Researcher: A methionine on a loop marks this site on ribonuclease P protein component 1, beside strands bearing both hydrophobic and charged side chains.

The target sequence is: MNASLQLHTGEFMGETLEVVRSSNRCNLGIRGIVVMETRNTFVLRNNRKYVIQKKGTDFKIKGKNGNFQVLRGDLIALRPENRIKEIRRIEKMLGGRKQ

The starting minibinder, 85 residues long, is: SGGEDADELEDKLIALVKKLKKAIENNDLEKVKEIKKEIKEARRLLKSINVPDETRHLLIEMLEYLERMIKKFEKEYEKEHGHHQ

How does it sit on the target?

Modeller: The binder's helices 1 and 3 meet that methionine, Met13, and the neighbouring strands. Every structure and outcome here is computed, not measured.

Researcher: In helix 1, the binder's Lys18 rests against the target's Ile33, while Glu25 has no lasting contact. What do K18Y and E25Q do together?

Modeller: Predicted binding is reduced, and the mutant cannot be placed reliably. Neither mutation can be singled out, and the starting design remains the running best.

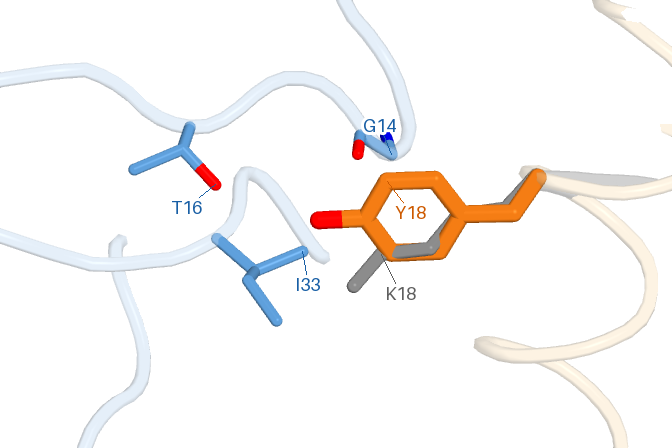
K18Y, overlaid on the earlier pose near Gly14, Thr16 and Ile33, with the old side chain gray, the new one orange and target residues blue. In every panel, a dashed line is a polar contact in that particular model; the discussion ignores those that don't recur across predictions.

Researcher: The binder's Glu10 forms salt bridges with the target's Arg45 and Lys49. What about E10R?

Modeller: The mutant is a poorer predicted binder, with an uncertain pose. Reversing the charge probably turns attraction to those basic strand residues into repulsion.

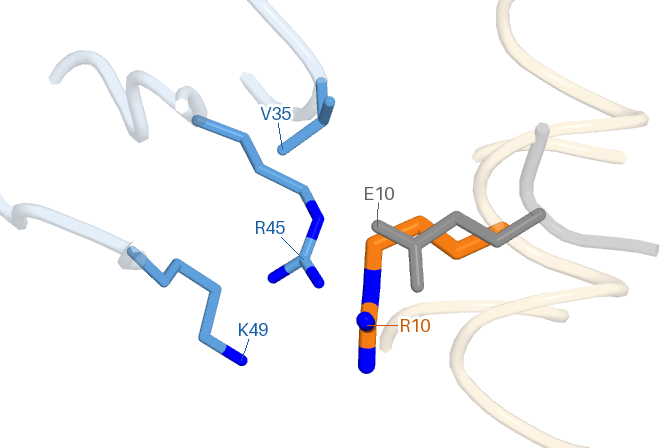
E10R beside the target's Val35, Arg45 and Lys49.

Researcher: The binder's Ile14 nestles against the target's Ile33, Val35 and Arg45. How does I14F fare?

Modeller: It is predicted to bind worse, and no trustworthy pose emerges. The ring may be too bulky to lie against these strands.

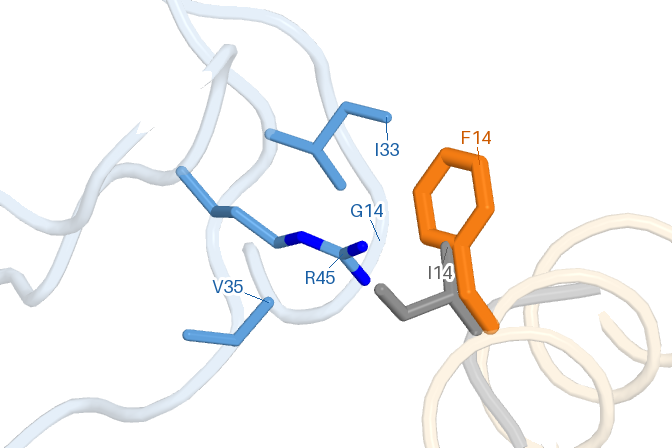
I14F, overlaid on the earlier pose, with the target's Gly14, Ile33, Val35 and Arg45.

Researcher: On helix 3, the binder's Tyr65 leans on the target's Met13. What happens with Y65W?

Modeller: The modelled interaction gets much stronger, making this the running best. Trp65 keeps the Met13 contact and also lies against the target's Glu11, hydrogen bonding to it. The broader indole, with its NH donor, probably covers this loop better. Elsewhere, the binder's Glu25 gains a salt bridge to the target's Lys64, and its Leu58 reaches the target's Val35.

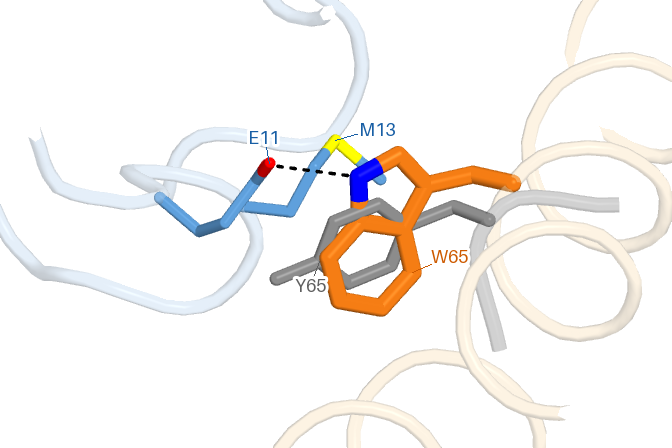
Y65W with the target's Glu11 and Met13.

Researcher: Thr55, also in the binder's helix 3, makes no consistent contact. And T55E?

Modeller: Predicted binding is essentially unchanged. The glutamate finds no partner either, and is not kept.

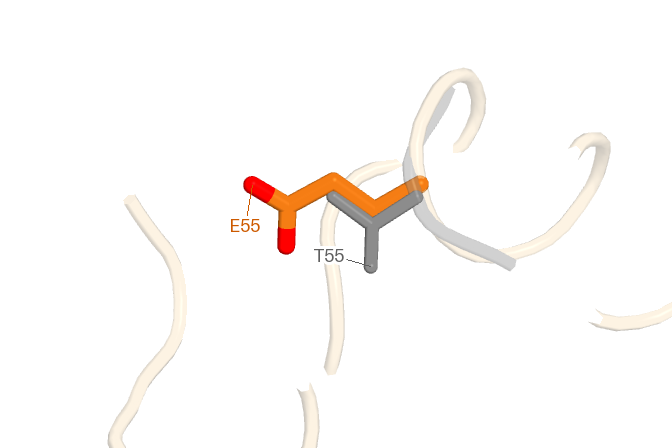
T55E, with no target residue nearby.

Researcher: The binder's Glu25 now pairs with the target's Lys64, while Lys75 in helix 3 has no regular partner. What of E25A with K75E?

Modeller: The pair makes little predicted difference and is set aside. Neither new residue engages the target, so the lost salt bridge seems dispensable.

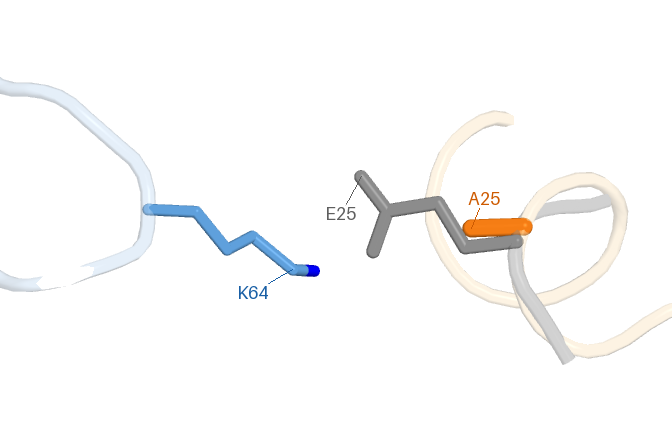
E25A near the target's Lys64.

Researcher: What does I14Y do at the binder position facing the target's Ile33, Val35 and Arg45?

Modeller: Predicted binding is greatly reduced, with no dependable pose. As with phenylalanine, an aromatic ring seems too large here.

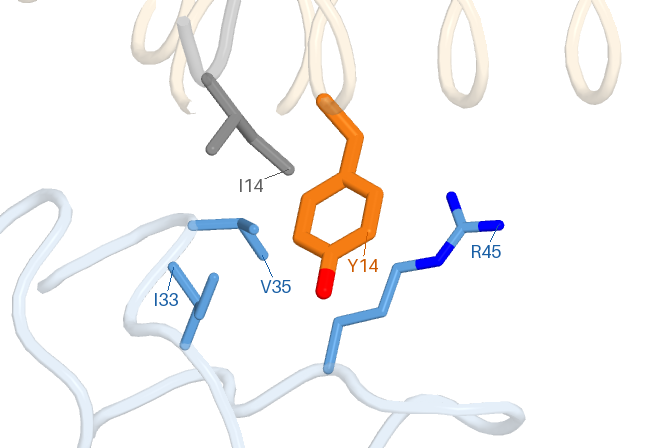
I14Y with the target's Ile33, Val35 and Arg45.

Researcher: In helix 1, the binder's Asp7 has no stable contact, and Lys18 now only grazes the target's Gly14 and Ile33. How about D7R with K18R?

Modeller: This is a better predicted binder and becomes the running best. Arg18 hydrogen bonds to the backbone of the target's Gly14. Arg7 hydrogen bonds to the backbone of the target's Asn46 and lies along its Arg45, which the binder's Ile14 no longer touches. Arginine's reach and hydrogen bond donors may outweigh the like charges meeting at Arg45, but the credit cannot be divided between the mutations.

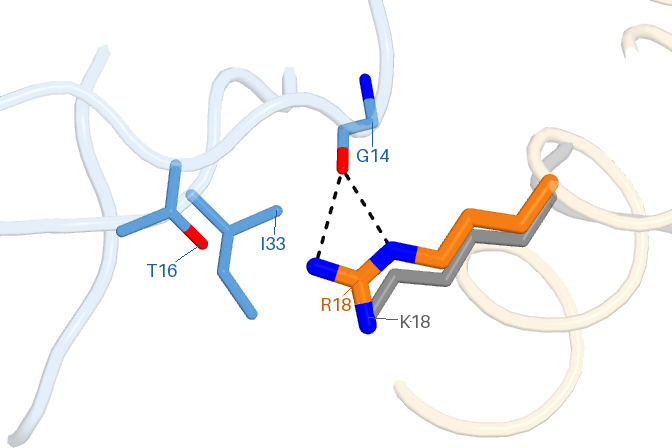
K18R with the target's Gly14, Thr16 and Ile33.

Researcher: The binder's Ile14 still contacts the target's Ile33 and Val35, and Arg18 holds the Gly14 backbone. What follows from I14T with R18K?

Modeller: The modelled interaction gets much weaker. Thr14 touches only Ile33, and Lys18 merely brushes Gly14 and Ile33. The binder's Arg7 and Met69 also lose their packing against the target's Arg45 and Glu11, respectively. A hydroxyl on a hydrophobic patch, the missing hydrogen bond, or both could be responsible.

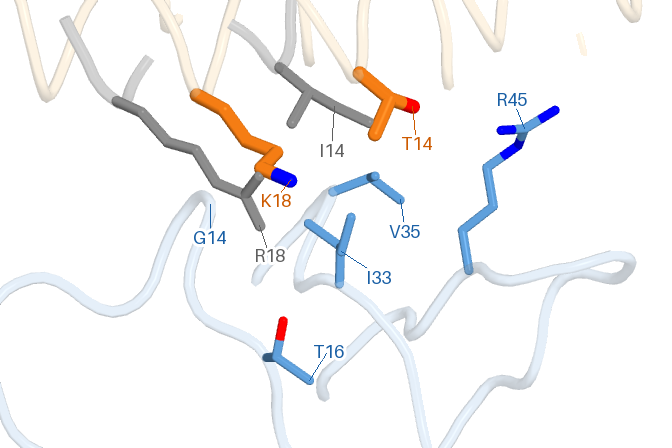
I14T and R18K with the target's Gly14, Thr16, Ile33, Val35 and Arg45.

Researcher: And I14Q alone, against the target's Ile33 and Val35?

Modeller: That mutant is predicted to bind far worse. Gln14 touches only Val35. The salt bridges from the binder's Glu10 to the target's Lys49 and from its Asp11 to the target's Arg45 disappear, as does the Arg18 bond to Gly14. A polar amide on this patch probably unsettles helix 1 as a whole.

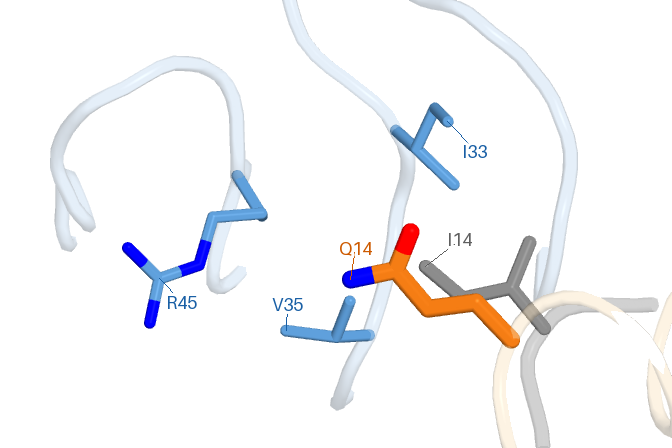
I14Q with the target's Ile33, Val35 and Arg45.

Researcher: Neither Glu54 nor Thr55 in the binder's helix 3 holds on to the target. What about E54D with T55E?

Modeller: Predicted binding stays about level. Both new acids remain unengaged, and the running best stands.

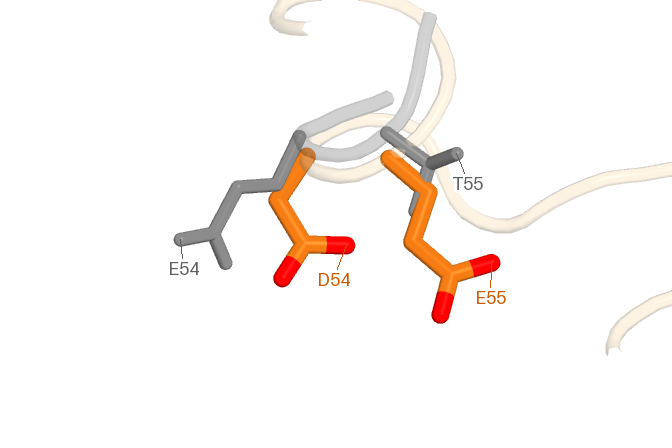
E54D and T55E, with no target residue in range.

Researcher: Ile24 in the binder's helix 1 has no persistent target contact. How does I24V do?

Modeller: It is predicted to bind about as well, and is not adopted. Val24 stays clear of the target. The binder's Arg18 gains a hydrogen bond to the target's Thr16, without evident benefit.

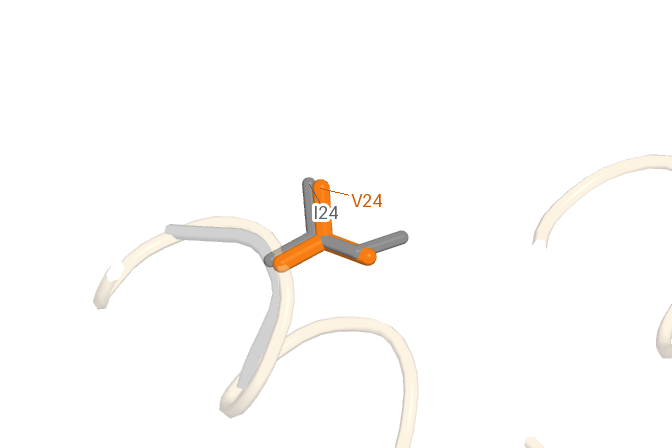
I24V, with no target residue close by.

Researcher: Lys72 in the binder's helix 3 also lacks a partner. What is the effect of K72G?

Modeller: The modelled interaction hardly moves, and Gly72 makes no lasting contact. Glycine generally destabilizes helices, though no cost shows here. Lys72 stays.

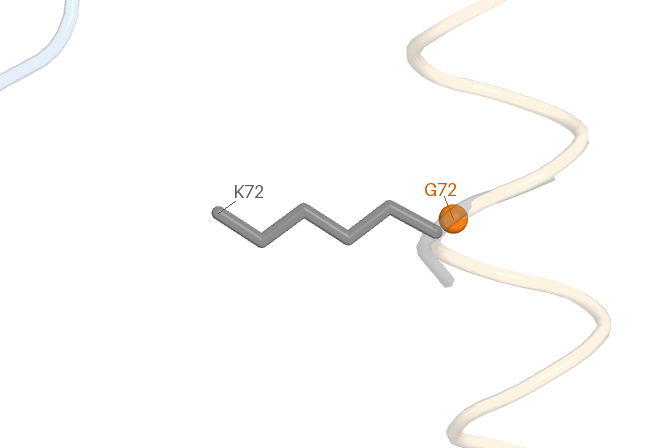
K72G, away from the target's residues.

Researcher: What about E25A by itself, at the binder's salt bridge to the target's Lys64?

Modeller: Predicted binding is again about the same, so Glu25 remains. Alanine loses the bridge, which suggests that this pairing adds little, perhaps because water competes for both charges.

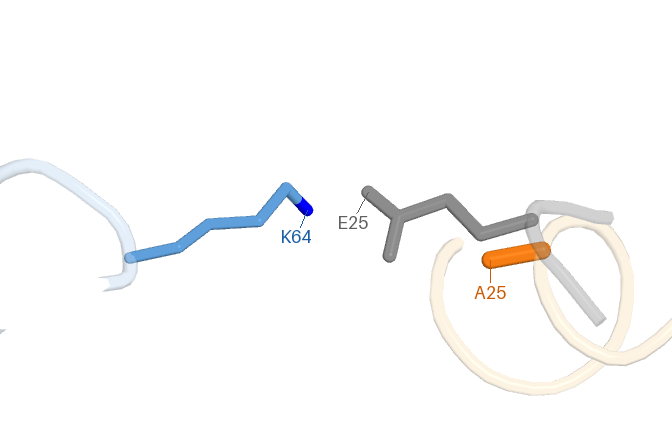
E25A and the target's Lys64.

Researcher: The binder's Val17, in helix 1, sits against the target's Met13. And V17I?

Modeller: There is no clear predicted change, and valine stays. Ile17 touches the same methionine, so its extra carbon appears to fit without helping.

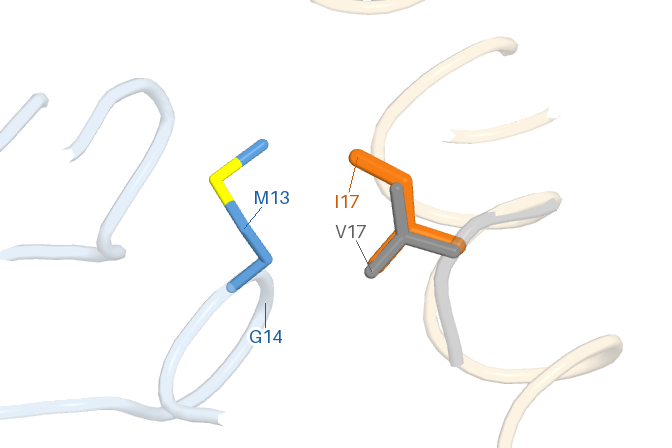
V17I with the target's Met13 and Gly14.

Researcher: The binder's Ile14 meets the target's Ile33 and Val35, and its Glu61, in helix 3, meets the target's Met36. What do I14V and E61N give?

Modeller: A comparable predicted binder, which is not carried forward. Val14 touches only Ile33, Asn61 keeps the Met36 contact, and the binder's Arg18 adds a bond to the target's Thr16. Valine and threonine are similar in shape and both lose Val35, so polarity may be what separates them, although the accompanying mutations blur that comparison.

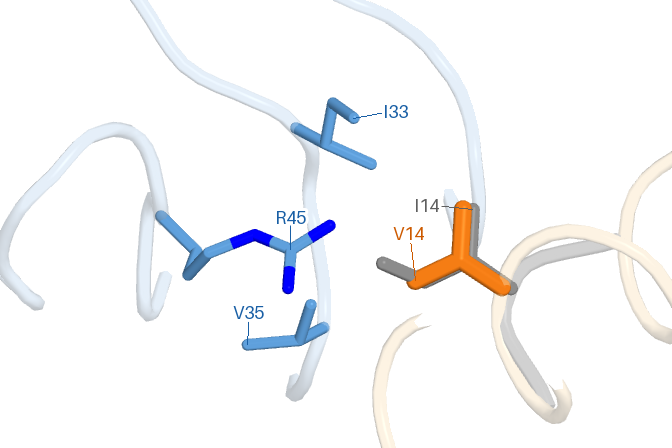
I14V with the target's Ile33, Val35 and Arg45.

Researcher: The binder's Glu4, in helix 1, has no settled contact, while Glu61 rests on the target's Met36. What about E4A with E61N?

Modeller: Predicted binding is practically unchanged, so the running best holds. Ala4 stays unengaged and Asn61 still meets Met36, a contact that apparently needs no charge.

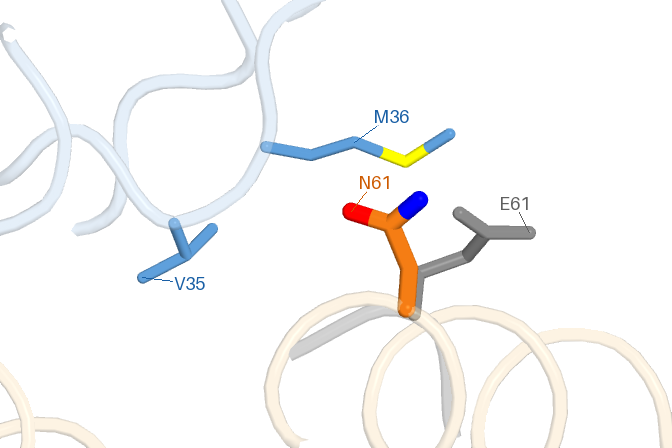
E61N with the target's Val35 and Met36.

Researcher: Which design comes out best overall?

Modeller: The one carrying Y65W, D7R and K18R. It is a far better predicted binder than the start, with a confidently modelled interface.

Its sequence is: SGGEDARELEDKLIALVRKLKKAIENNDLEKVKEIKKEIKEARRLLKSINVPDETRHLLIEMLEWLERMIKKFEKEYEKEHGHHQ

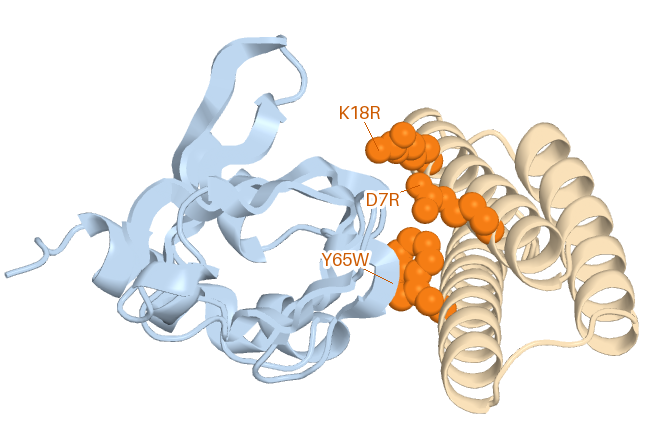
The whole final complex, with the target pale blue, the binder pale orange and the side chains that differ from the start as orange spheres.

Researcher: What does this target want from a binder?

Modeller: The predictions favor tryptophan at binder position 65, covering the target's Glu11 and Met13, and a compact, branched hydrophobic residue at 14, against the target's Ile33 and Val35. They favor an acid at 10, joining the binder's Asp11 opposite the target's basic Arg45 and Lys49. Arginines at 7 and 18, which reach the target's backbone, are favored as a pair.

Valine or isoleucine suits binder position 17, beside the target's Met13. The binder's Lys21, Leu58, Met62 and Met69 also line the modelled interface, but no mutant tests them. The charges at 25 and 61 seem optional, and mutations away from the interface bring no predicted gain. The predictions argue against a positive charge at 10, and against aromatic or polar side chains at 14.